# Fitting a two-helix minibinder to a TerB family protein

The surface this binder covers is mostly helical, with a few adjoining loops, and mixes hydrophobic side chains with charged and polar ones. It belongs to a TerB family tellurite resistance protein from Bacteroidales, possibly a single domain of it. All structures and binding effects here are inferred by computation, not observed.

Target sequence: MSLSTKERLAILHTLIIIANADGRRGSLENRLLSEIASKALSFSLNDFLGGIVKEAILMKEEEVQTLISNLDFQKKLMIHKLLVEMAIVDEVINEMELNALHYMVKMYNLPPLV

Starting binder: DDDDDRFFRRFFLKRLIRFYRNFYRFLLRQLEENSDDDDDEAEEIEEALEILEERIEELEEELEEQ

A model of the two together, with the target as the first chain:
Amino acid sequence: MSLSTKERLAILHTLIIIANADGRRGSLENRLLSEIASKALSFSLNDFLGGIVKEAILMKEEEVQTLISNLDFQKKLMIHKLLVEMAIVDEVINEMELNALHYMVKMYNLPPLV
Amino acid sequence: DDDDDRFFRRFFLKRLIRFYRNFYRFLLRQLEENSDDDDDEAEEIEEALEILEERIEELEEELEEQ
Repeated sequence: MSLSTKERLAILHTLIIIANADGRRGSLENRLLSEIASKALSFSLNDFLGGIVKEAILMKEEEVQTLISNLDFQKKLMIHKLLVEMAIVDEVINEMELNALHYMVKMYNLPPLV
Repeated sequence: DDDDDRFFRRFFLKRLIRFYRNFYRFLLRQLEENSDDDDDEAEEIEEALEILEERIEELEEELEEQ
């Protein structure tokens, strides 16, 4: 079971949007994002330094939606779990973030978390 | 239901617009710090800035229509 490079970039795109990353160093969100990118998405440090974040950010929403919606159940379940982990990393749950997450779950047809 | 979709979509659009504005500022700072020199990186940044401007404008229009 593997993810294409475009699929991995699409997933990274969604995590960046939830994380509200702005390229600053040292934030808990940026650190978690890097960990997810390497461990769950198999991006190397060279990929990360080579601009995959910029490439992921610039993917069009329609392409991201198509790529993620076409993934199988287990991959979608993983994405939903990762999005929730990113949303709660700073311990403060805010309504804007939760409502945006709710829309993403519907937009990508993500299965509910058990 | 379509009304629920519109309600939650507004929060997604606001978050996406905020994110693109922050990234725009970040790239603009990168361009200013590397203001002379090799133009490959600068050209890539300038292209990204154009894409972000267009996307921000499109998203702001969509948000106003909600």

Each step makes substitutions in the baseline, the best design so far, and is compared with it. Substitutions always refer to the binder. The starting design cannot be confidently placed on the target.

## 1. What do F11H, L16M and F19W do?

All three substitutions lie in the binder's first helix, where the original residues have no reliable contacts.

Prediction: The variant is inferior by the score and is dropped. Its position is still uncertain, so contacts offer no explanation.

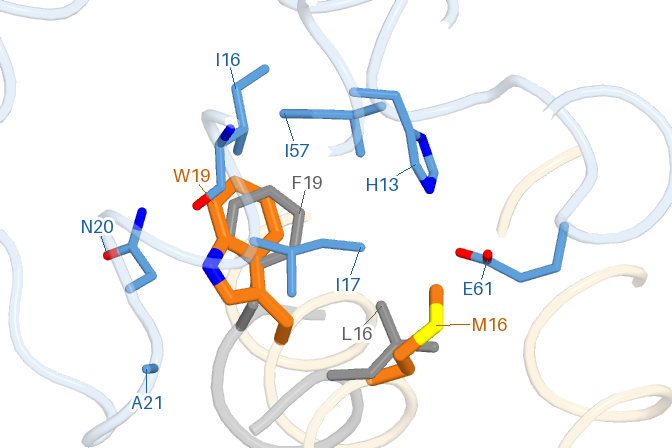
F19W and L16M near target Ile17, Asn20 and Ile57, with old side chains gray, new ones orange and target residues blue. Dashes in these pictures mark polar contacts in a single prediction; the description keeps to bonds found in a majority of the models.

## 2. How do F12W and I51E fare?

One ring grows in the first helix, and an acid enters the second. Neither old residue has known partners.

Prediction: This pair is superior by the score and becomes the baseline. The binder now docks confidently, with Trp12 against target Tyr103, Met104 and Met107, while Glu51 only grazes target Lys60. The broad indole plausibly anchors the helix on that hydrophobic patch, though neither substitution is tested alone.

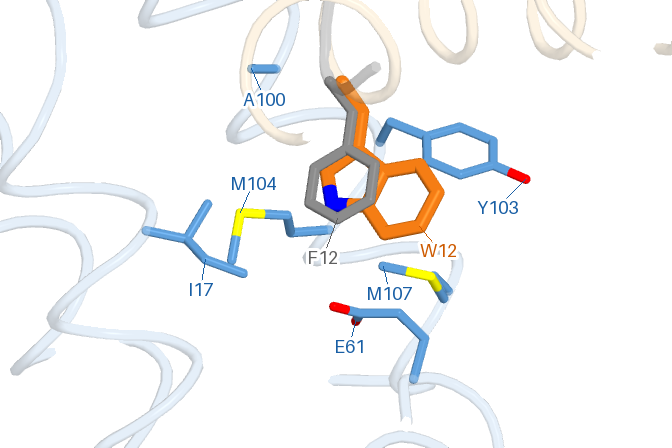
F12W with target Tyr103, Met104 and Met107.

## 3. What follows from F8L and A48Y?

Binder Phe8 rests against target Asn99, His102 and Tyr103. Ala48, in the second helix, brushes target Lys54 and Leu58.

Prediction: By the score, the result is far inferior, and the baseline stays. The docking becomes uncertain, leaving no way to assign blame.

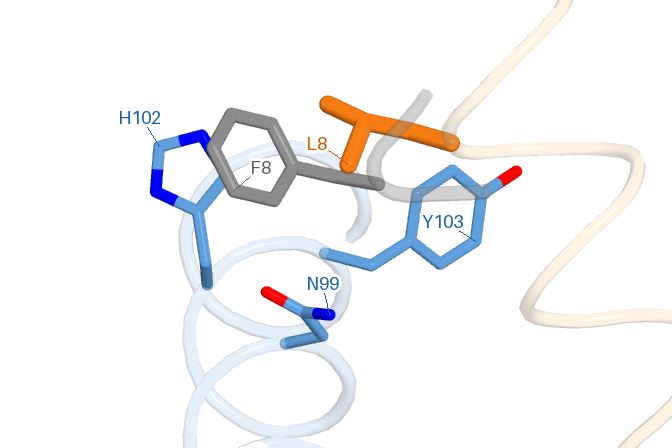
F8L beside target Asn99, His102 and Tyr103.

## 4. What about F8L with R15M and E44R?

Binder Phe8 has the same partners as before. Arg15 hydrogen-bonds to the backbone of target Ile17 and Ile18 and forms a salt bridge with target Glu97. Glu44 skims target Lys54.

Prediction: Far superior by the score, this design is the new baseline. Leu8 retains target Asn99 and His102, Met15 nestles against target Ile17, Ala21 and Ala100, and Arg44 has no lasting partner. Binder Gln30 and Ala48 also engage target Lys54 and Leu58, respectively. Methionine may suit this nonpolar spot by avoiding the cost of burying a charge, but the credit is shared.

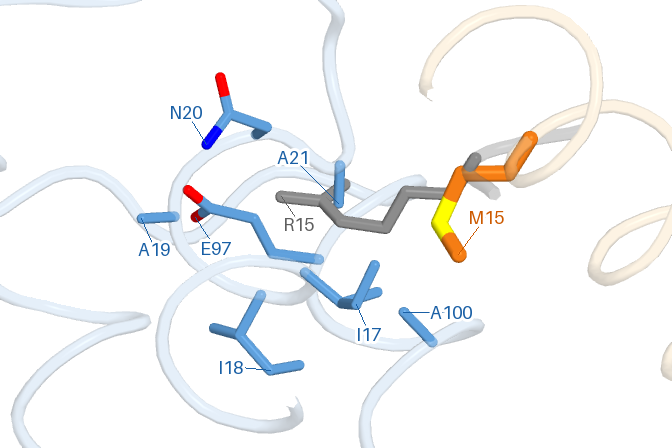
R15M among target Ile17, Ala21, Glu97 and Ala100.

## 5. Where do F19Y, E51D and R55L lead?

Binder Phe19 sits against target Ile16, Ile17, Asn20 and Ile57. In the second helix, Glu51 pairs with target Lys60, and Arg55 hydrogen-bonds to the backbone of target Leu58 and Met59.

Prediction: The design is far inferior by the score and is discarded. Tyr19 loses target Ile16, the shorter Asp51 loses the salt bridge, and Leu55 cannot make arginine's hydrogen bonds. Both helices probably hold less well.

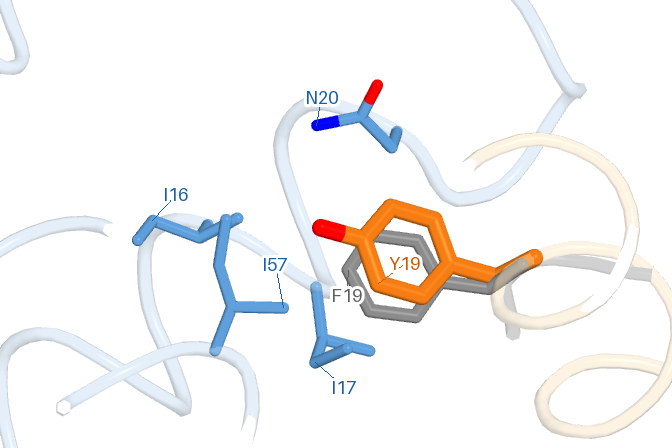
F19Y with target Ile16, Ile17, Asn20 and Ile57.

## 6. What comes of F7I, F11L, L27V and Q30M?

Along the first helix, Phe7 grazes target Asn99, and Phe11 covers target Met96, Asn99 and Ala100. Leu27 leans on target Lys54, to which Gln30 hydrogen-bonds.

Prediction: This set is inferior by the score and is not kept. Ile7 and Val27 make no stable contact, Leu11 hardly reaches target Asn99, and Met30 meets target Lys54 without a hydrogen bond. New bonds from binder Arg9 and Trp12 to target Glu61 apparently fail to compensate.

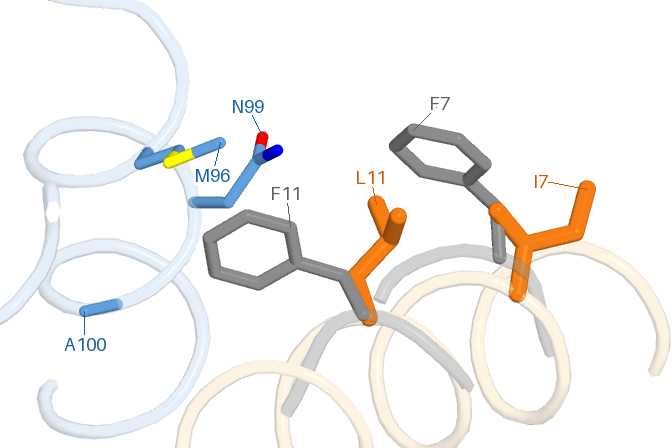
F11L and F7I near target Met96, Asn99 and Ala100.

## 7. How does the binder take M15F, Y20R, Q30W and L52W?

Binder Met15 occupies the spot by target Ile17, Ala21 and Ala100. Tyr20 and Gln30 hydrogen-bond to target Glu61 and Lys54, respectively, and Leu52 touches target Leu58.

Prediction: The variant proves far inferior by the score and is dropped. It has no dependable placement. Crowding by the new rings is possible, but no contacts are available to show it.

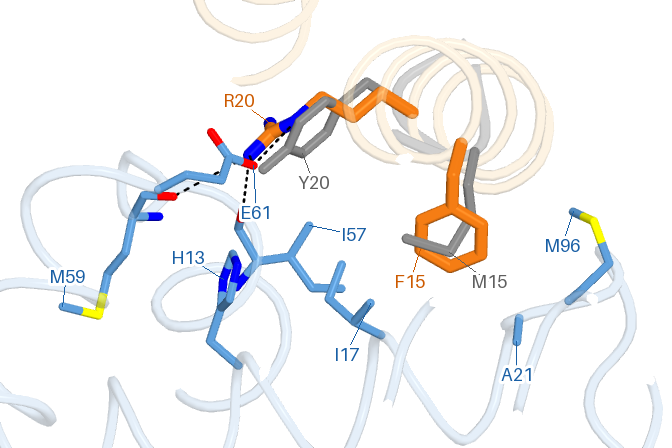
M15F and Y20R near target Ile17, Ala21 and Glu61.

## 8. What happens with F19W, Y20L, L27G and L52V?

Binder Phe19 lies on the isoleucine-rich patch around target Ile17, and Tyr20 bonds to target Glu61. Leu27 and Leu52 meet target Lys54 and Leu58, respectively.

Prediction: The baseline stays, as this design is far inferior by the score. Confident docking is lost. Removing a hydroxyl, enlarging a ring and adding a helix-weakening glycine could each contribute.

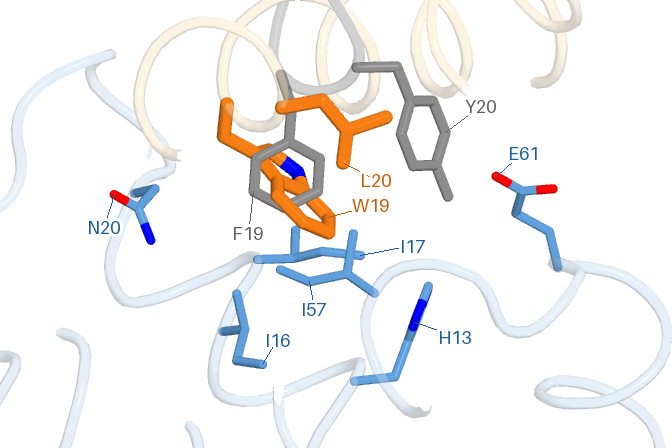
F19W and Y20L near target Ile17, Ile57 and Glu61.

## 9. What do R18M, F19I, A48K and R55M bring?

Binder Arg18 bonds to the backbone of target Ala21, and Arg55 to that of target Leu58 and Met59. Phe19 covers the isoleucine patch, and Ala48 touches target Leu58.

Prediction: The combination is inferior by the score and is set aside. Met18 lies against target Asp22 and Gly23, and Met55 against target Leu58, without the backbone bonds. Ile19 loses target Ile16 and Ile57. These losses seem to outweigh Lys48 reaching target Lys54, itself positively charged.

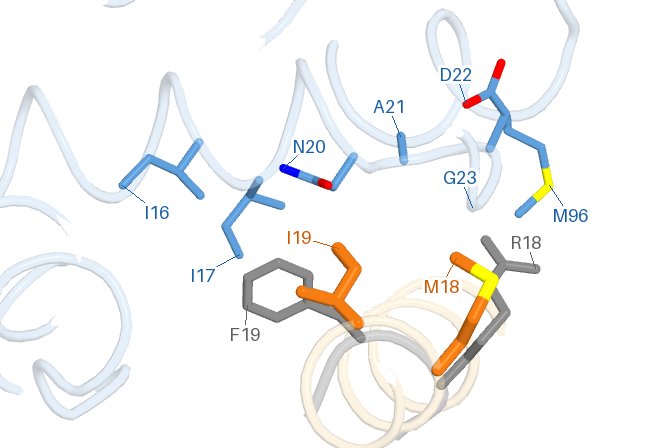
F19I and R18M with target Ile17, Asn20, Ala21 and Asp22.

## 10. How do F11T, F19L and R55V compare?

Binder Phe11 covers target Met96, Asn99 and Ala100, Phe19 spans the isoleucine patch, and Arg55 holds the backbone of target Leu58 and Met59.

Prediction: By the score they are far inferior, and none is kept. Thr11 loses target Ala100, Leu19 retains only target Asn20, and Val55 just brushes target Lys60. The smaller side chains probably leave hydrophobic surface uncovered and backbone groups unpaired.

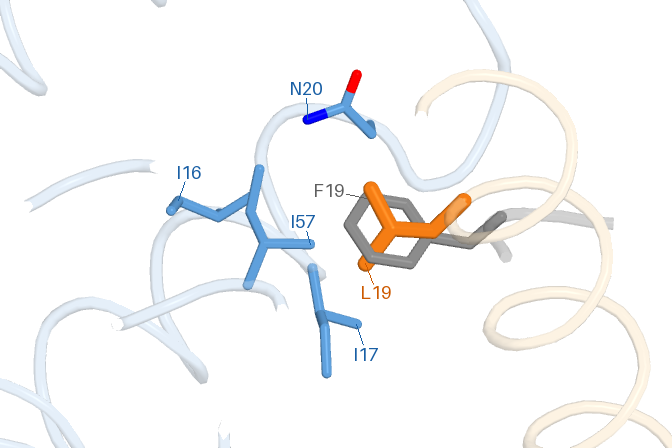
F19L with target Ile16, Ile17, Asn20 and Ile57.

## 11. What is the effect of L8F and E41D?

Binder Leu8 contacts target Asn99 and His102. Glu41, in the second helix, skims target Lys54.

Prediction: The variant is about level by the score, so the baseline stands. Phe8 adds target Tyr103, while Asp41 has no persistent contact. Position 8 appears to accept either residue, which suggests that F8L is not the main cause of the outcome in step 3 or 4.

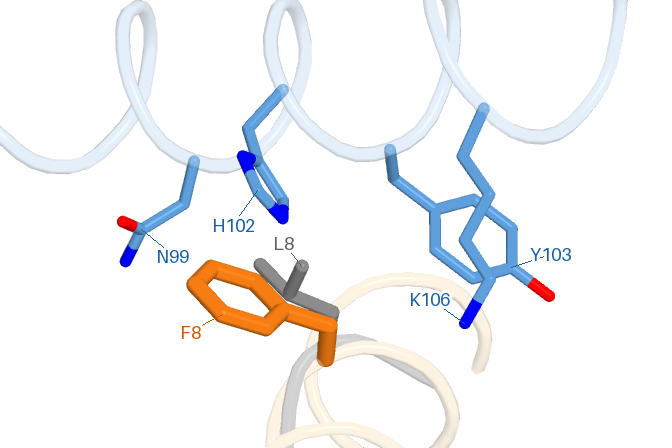
L8F beside target Asn99, His102 and Tyr103.

## 12. What about W12N, L16Y, F19Q and F23Y?

Binder Trp12 lies against target Ile17, Tyr103, Met104 and Met107, and Leu16 against target Glu61. Phe19 covers the isoleucine patch, and Phe23 meets target Lys54, Ile57 and Leu58.

Prediction: This more polar face is inferior by the score and is dropped. Hydrogen bonds form from Asn12 to target Glu61 and Tyr103, from Tyr16 to target His13, and from Gln19 to the target backbone. However, Asn12 leaves both methionines, Gln19 leaves target Ile16 and Ile57, and Tyr23 leaves target Leu58. Polar bonds, which compete with water, may not repay the lost hydrophobic burial.

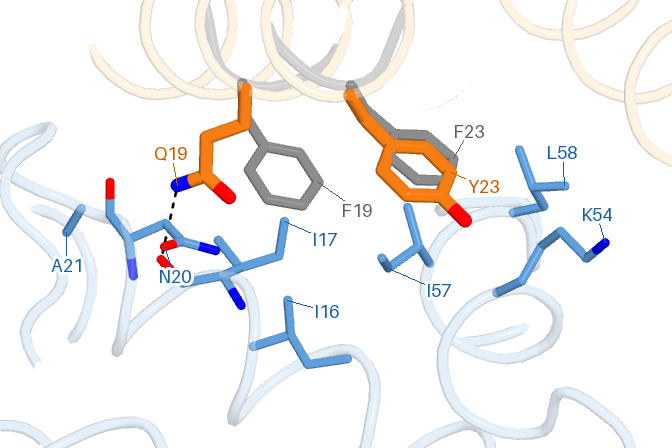
F19Q and F23Y with target Ile17, Asn20, Lys54 and Ile57.

## 13. Where do Y20W, F23R and L27R lead?

Binder Tyr20 bonds to target Glu61. Phe23 and Leu27 both lean on target Lys54, with Phe23 also covering target Ile57 and Leu58.

Prediction: The result is far inferior by the score and is discarded. No reliable complex emerges. The arginines may be repelled by target Lys54, though the tryptophan could also matter.

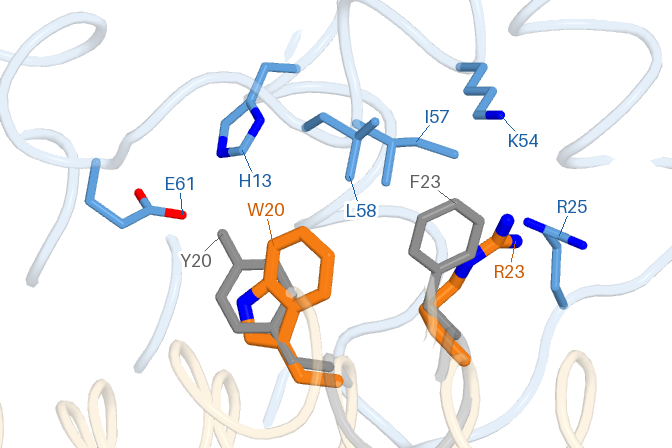
F23R and Y20W near target Lys54, Ile57, Leu58 and Glu61.

## 14. What do D5E and E41Y do?

Binder Asp5, early in the first helix, forms a salt bridge with target Lys106. Glu41 grazes target Lys54.

Prediction: The score is essentially unchanged, and the baseline remains. Glu5 makes no stable contact, and Tyr41 only brushes the same lysine. Both positions look peripheral, with the salt bridge apparently worth little.

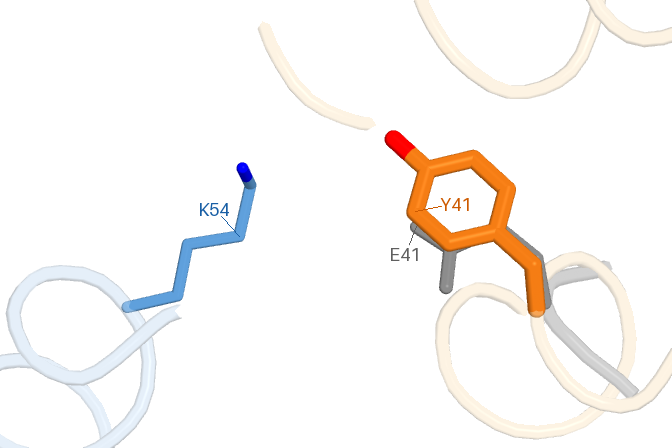
E41Y near target Lys54.

## 15. How do F11H and L16H fare?

Binder Phe11 rests on target Met96, Asn99 and Ala100, and Leu16 on target Glu61.

Prediction: The histidine pair is inferior by the score and is not kept. His11 loses target Ala100, while His16 touches target Ile17 and hydrogen-bonds to target Glu61. Partly burying polar rings may cost more than that bond returns, but the contacts do not settle it.

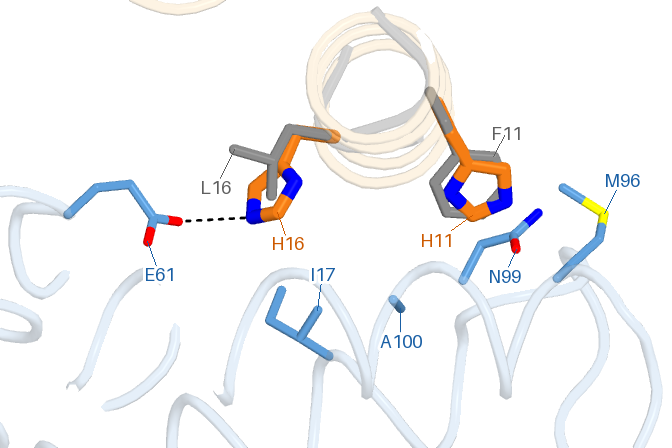
F11H and L16H with target Ile17, Glu61, Met96 and Asn99.

## 16. What follows from L8W, Y20N and F23L?

Binder Leu8 touches target Asn99 and His102, Tyr20 bonds to target Glu61, and Phe23 covers target Lys54, Ile57 and Leu58.

Prediction: Far inferior by the score, the design is dropped. Its placement is uncertain, so the cause is too, although replacing both Tyr20 and Phe23 again coincides with lost docking.

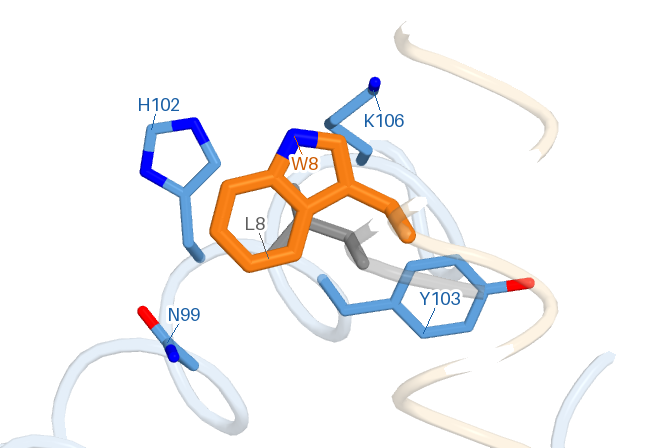
L8W beside target Asn99, His102 and Tyr103.

## 17. What comes of Y20L and A48E?

Binder Tyr20 offers its hydroxyl to target Glu61, and Ala48 touches target Leu58.

Prediction: The pair is inferior by the score, leaving the baseline in place. Leu20 has no stable partner. Glu48 forms a salt bridge with target Lys54, but binder Gln30 loses its bond to that lysine. The bridge may merely swap one interaction for another while the tyrosine's goes unreplaced.

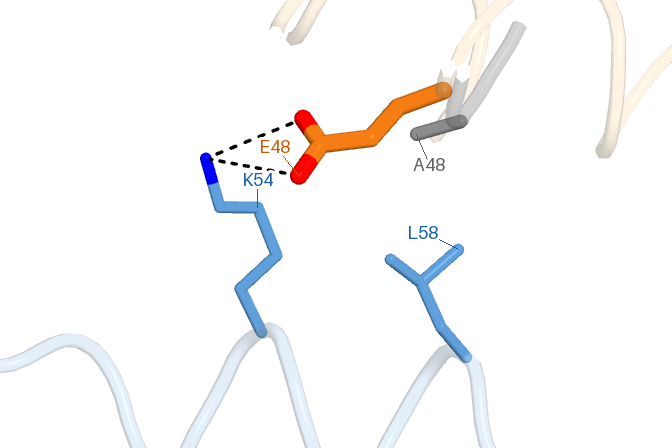
A48E with target Lys54 and Leu58.

## 18. What happens with D5E and R55F?

Binder Asp5 pairs with target Lys106. Arg55 bonds to the backbone of target Leu58 and Met59 and lies along target Lys60.

Prediction: By the score this variant is far inferior, and it is discarded. Glu5 keeps the salt bridge here, and Phe55 still meets target Lys60 but cannot donate the backbone hydrogen bonds. Since D5E is tolerated in step 14, losing arginine is the likely cause.

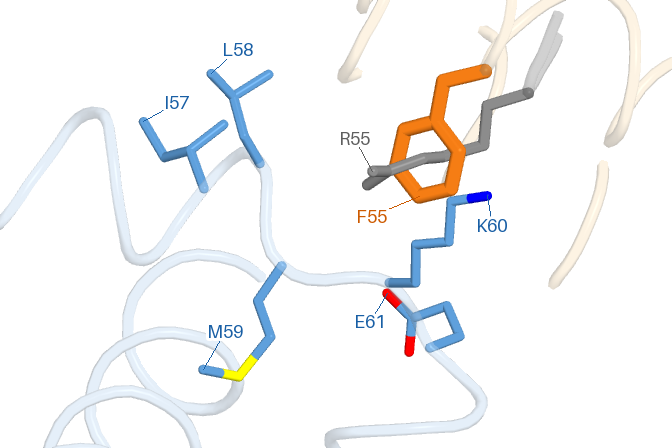
R55F with target Leu58, Met59 and Lys60.

## 19. How do F11K, L16M, A48Y and L52T compare?

Binder Phe11 covers target Met96, Asn99 and Ala100, and Leu16 touches target Glu61. Ala48 and Leu52 both meet target Leu58.

Prediction: The design is superior by the score and becomes the baseline. Lys11 forms a salt bridge with target Glu95, and Met16 rests on target Ile17. Tyr48 covers target Lys54 and Leu58 and hydrogen-bonds to target Glu55, while Thr52 only grazes target Leu58. Binder Arg9 and Trp12 replace Tyr20 as partners of target Glu61.

The new polar pairings and Tyr48's broader cover plausibly help, but none is isolated. A48Y also appears in step 3, so its value may depend on its surroundings.

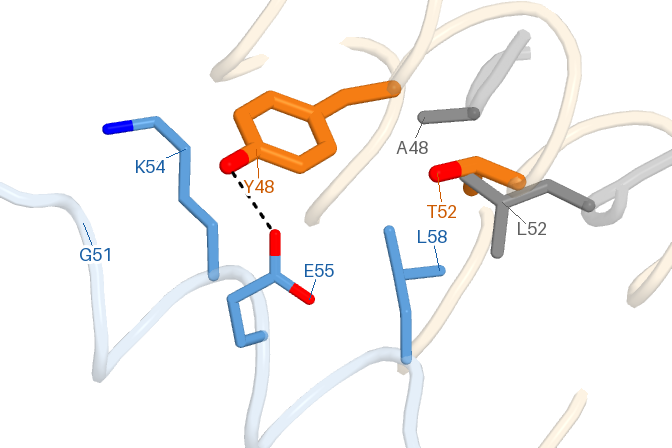
A48Y and L52T with target Lys54, Glu55 and Leu58.

## What this target wants

The best design comes from step 19 and carries F8L, F11K, F12W, R15M, L16M, E44R, A48Y, I51E and L52T. It is far superior to the start by the score, with a confidently predicted interface.

Final binder: DDDDDRFLRRKWLKMMIRFYRNFYRFLLRQLEENSDDDDDEAERIEEYLEETEERIEELEEELEEQ

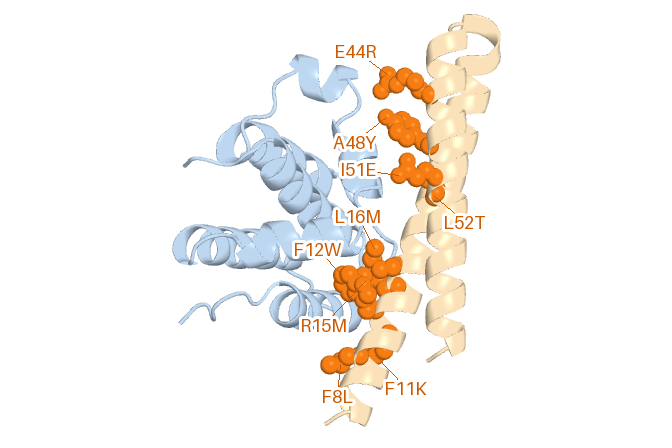
The final complex, with the target pale blue, the binder pale orange and side chains that differ from the start as orange spheres.

The predictions favor a hydrophobic stripe along the binder's first helix. Trp12 covers target Tyr103, Met104 and Met107, and methionines at 15 and 16 meet the patch around target Ile17, Ala21 and Ala100. Phe19 spans target Ile16, Ile17 and Ile57, and Phe23 covers target Ile57 and Leu58. Every variant replacing Phe19, Tyr20 or Phe23 is inferior, though always alongside other substitutions.

Around that stripe, they favor polar groups with specific partners. Arg55, which bonds to the backbone of target Leu58 and Met59, has the clearest support. Arg18 and Tyr20 also bond to the target backbone, while Arg9, Lys11 and Tyr48 pair with target Glu61, Glu95 and Glu55, respectively. Position 8 takes leucine or phenylalanine, and positions 5 and 41 appear forgiving.

The predictions weigh against shrinking the central aromatics or making them polar, placing arginines beside target Lys54, and putting a hydrophobic side chain at binder position 55.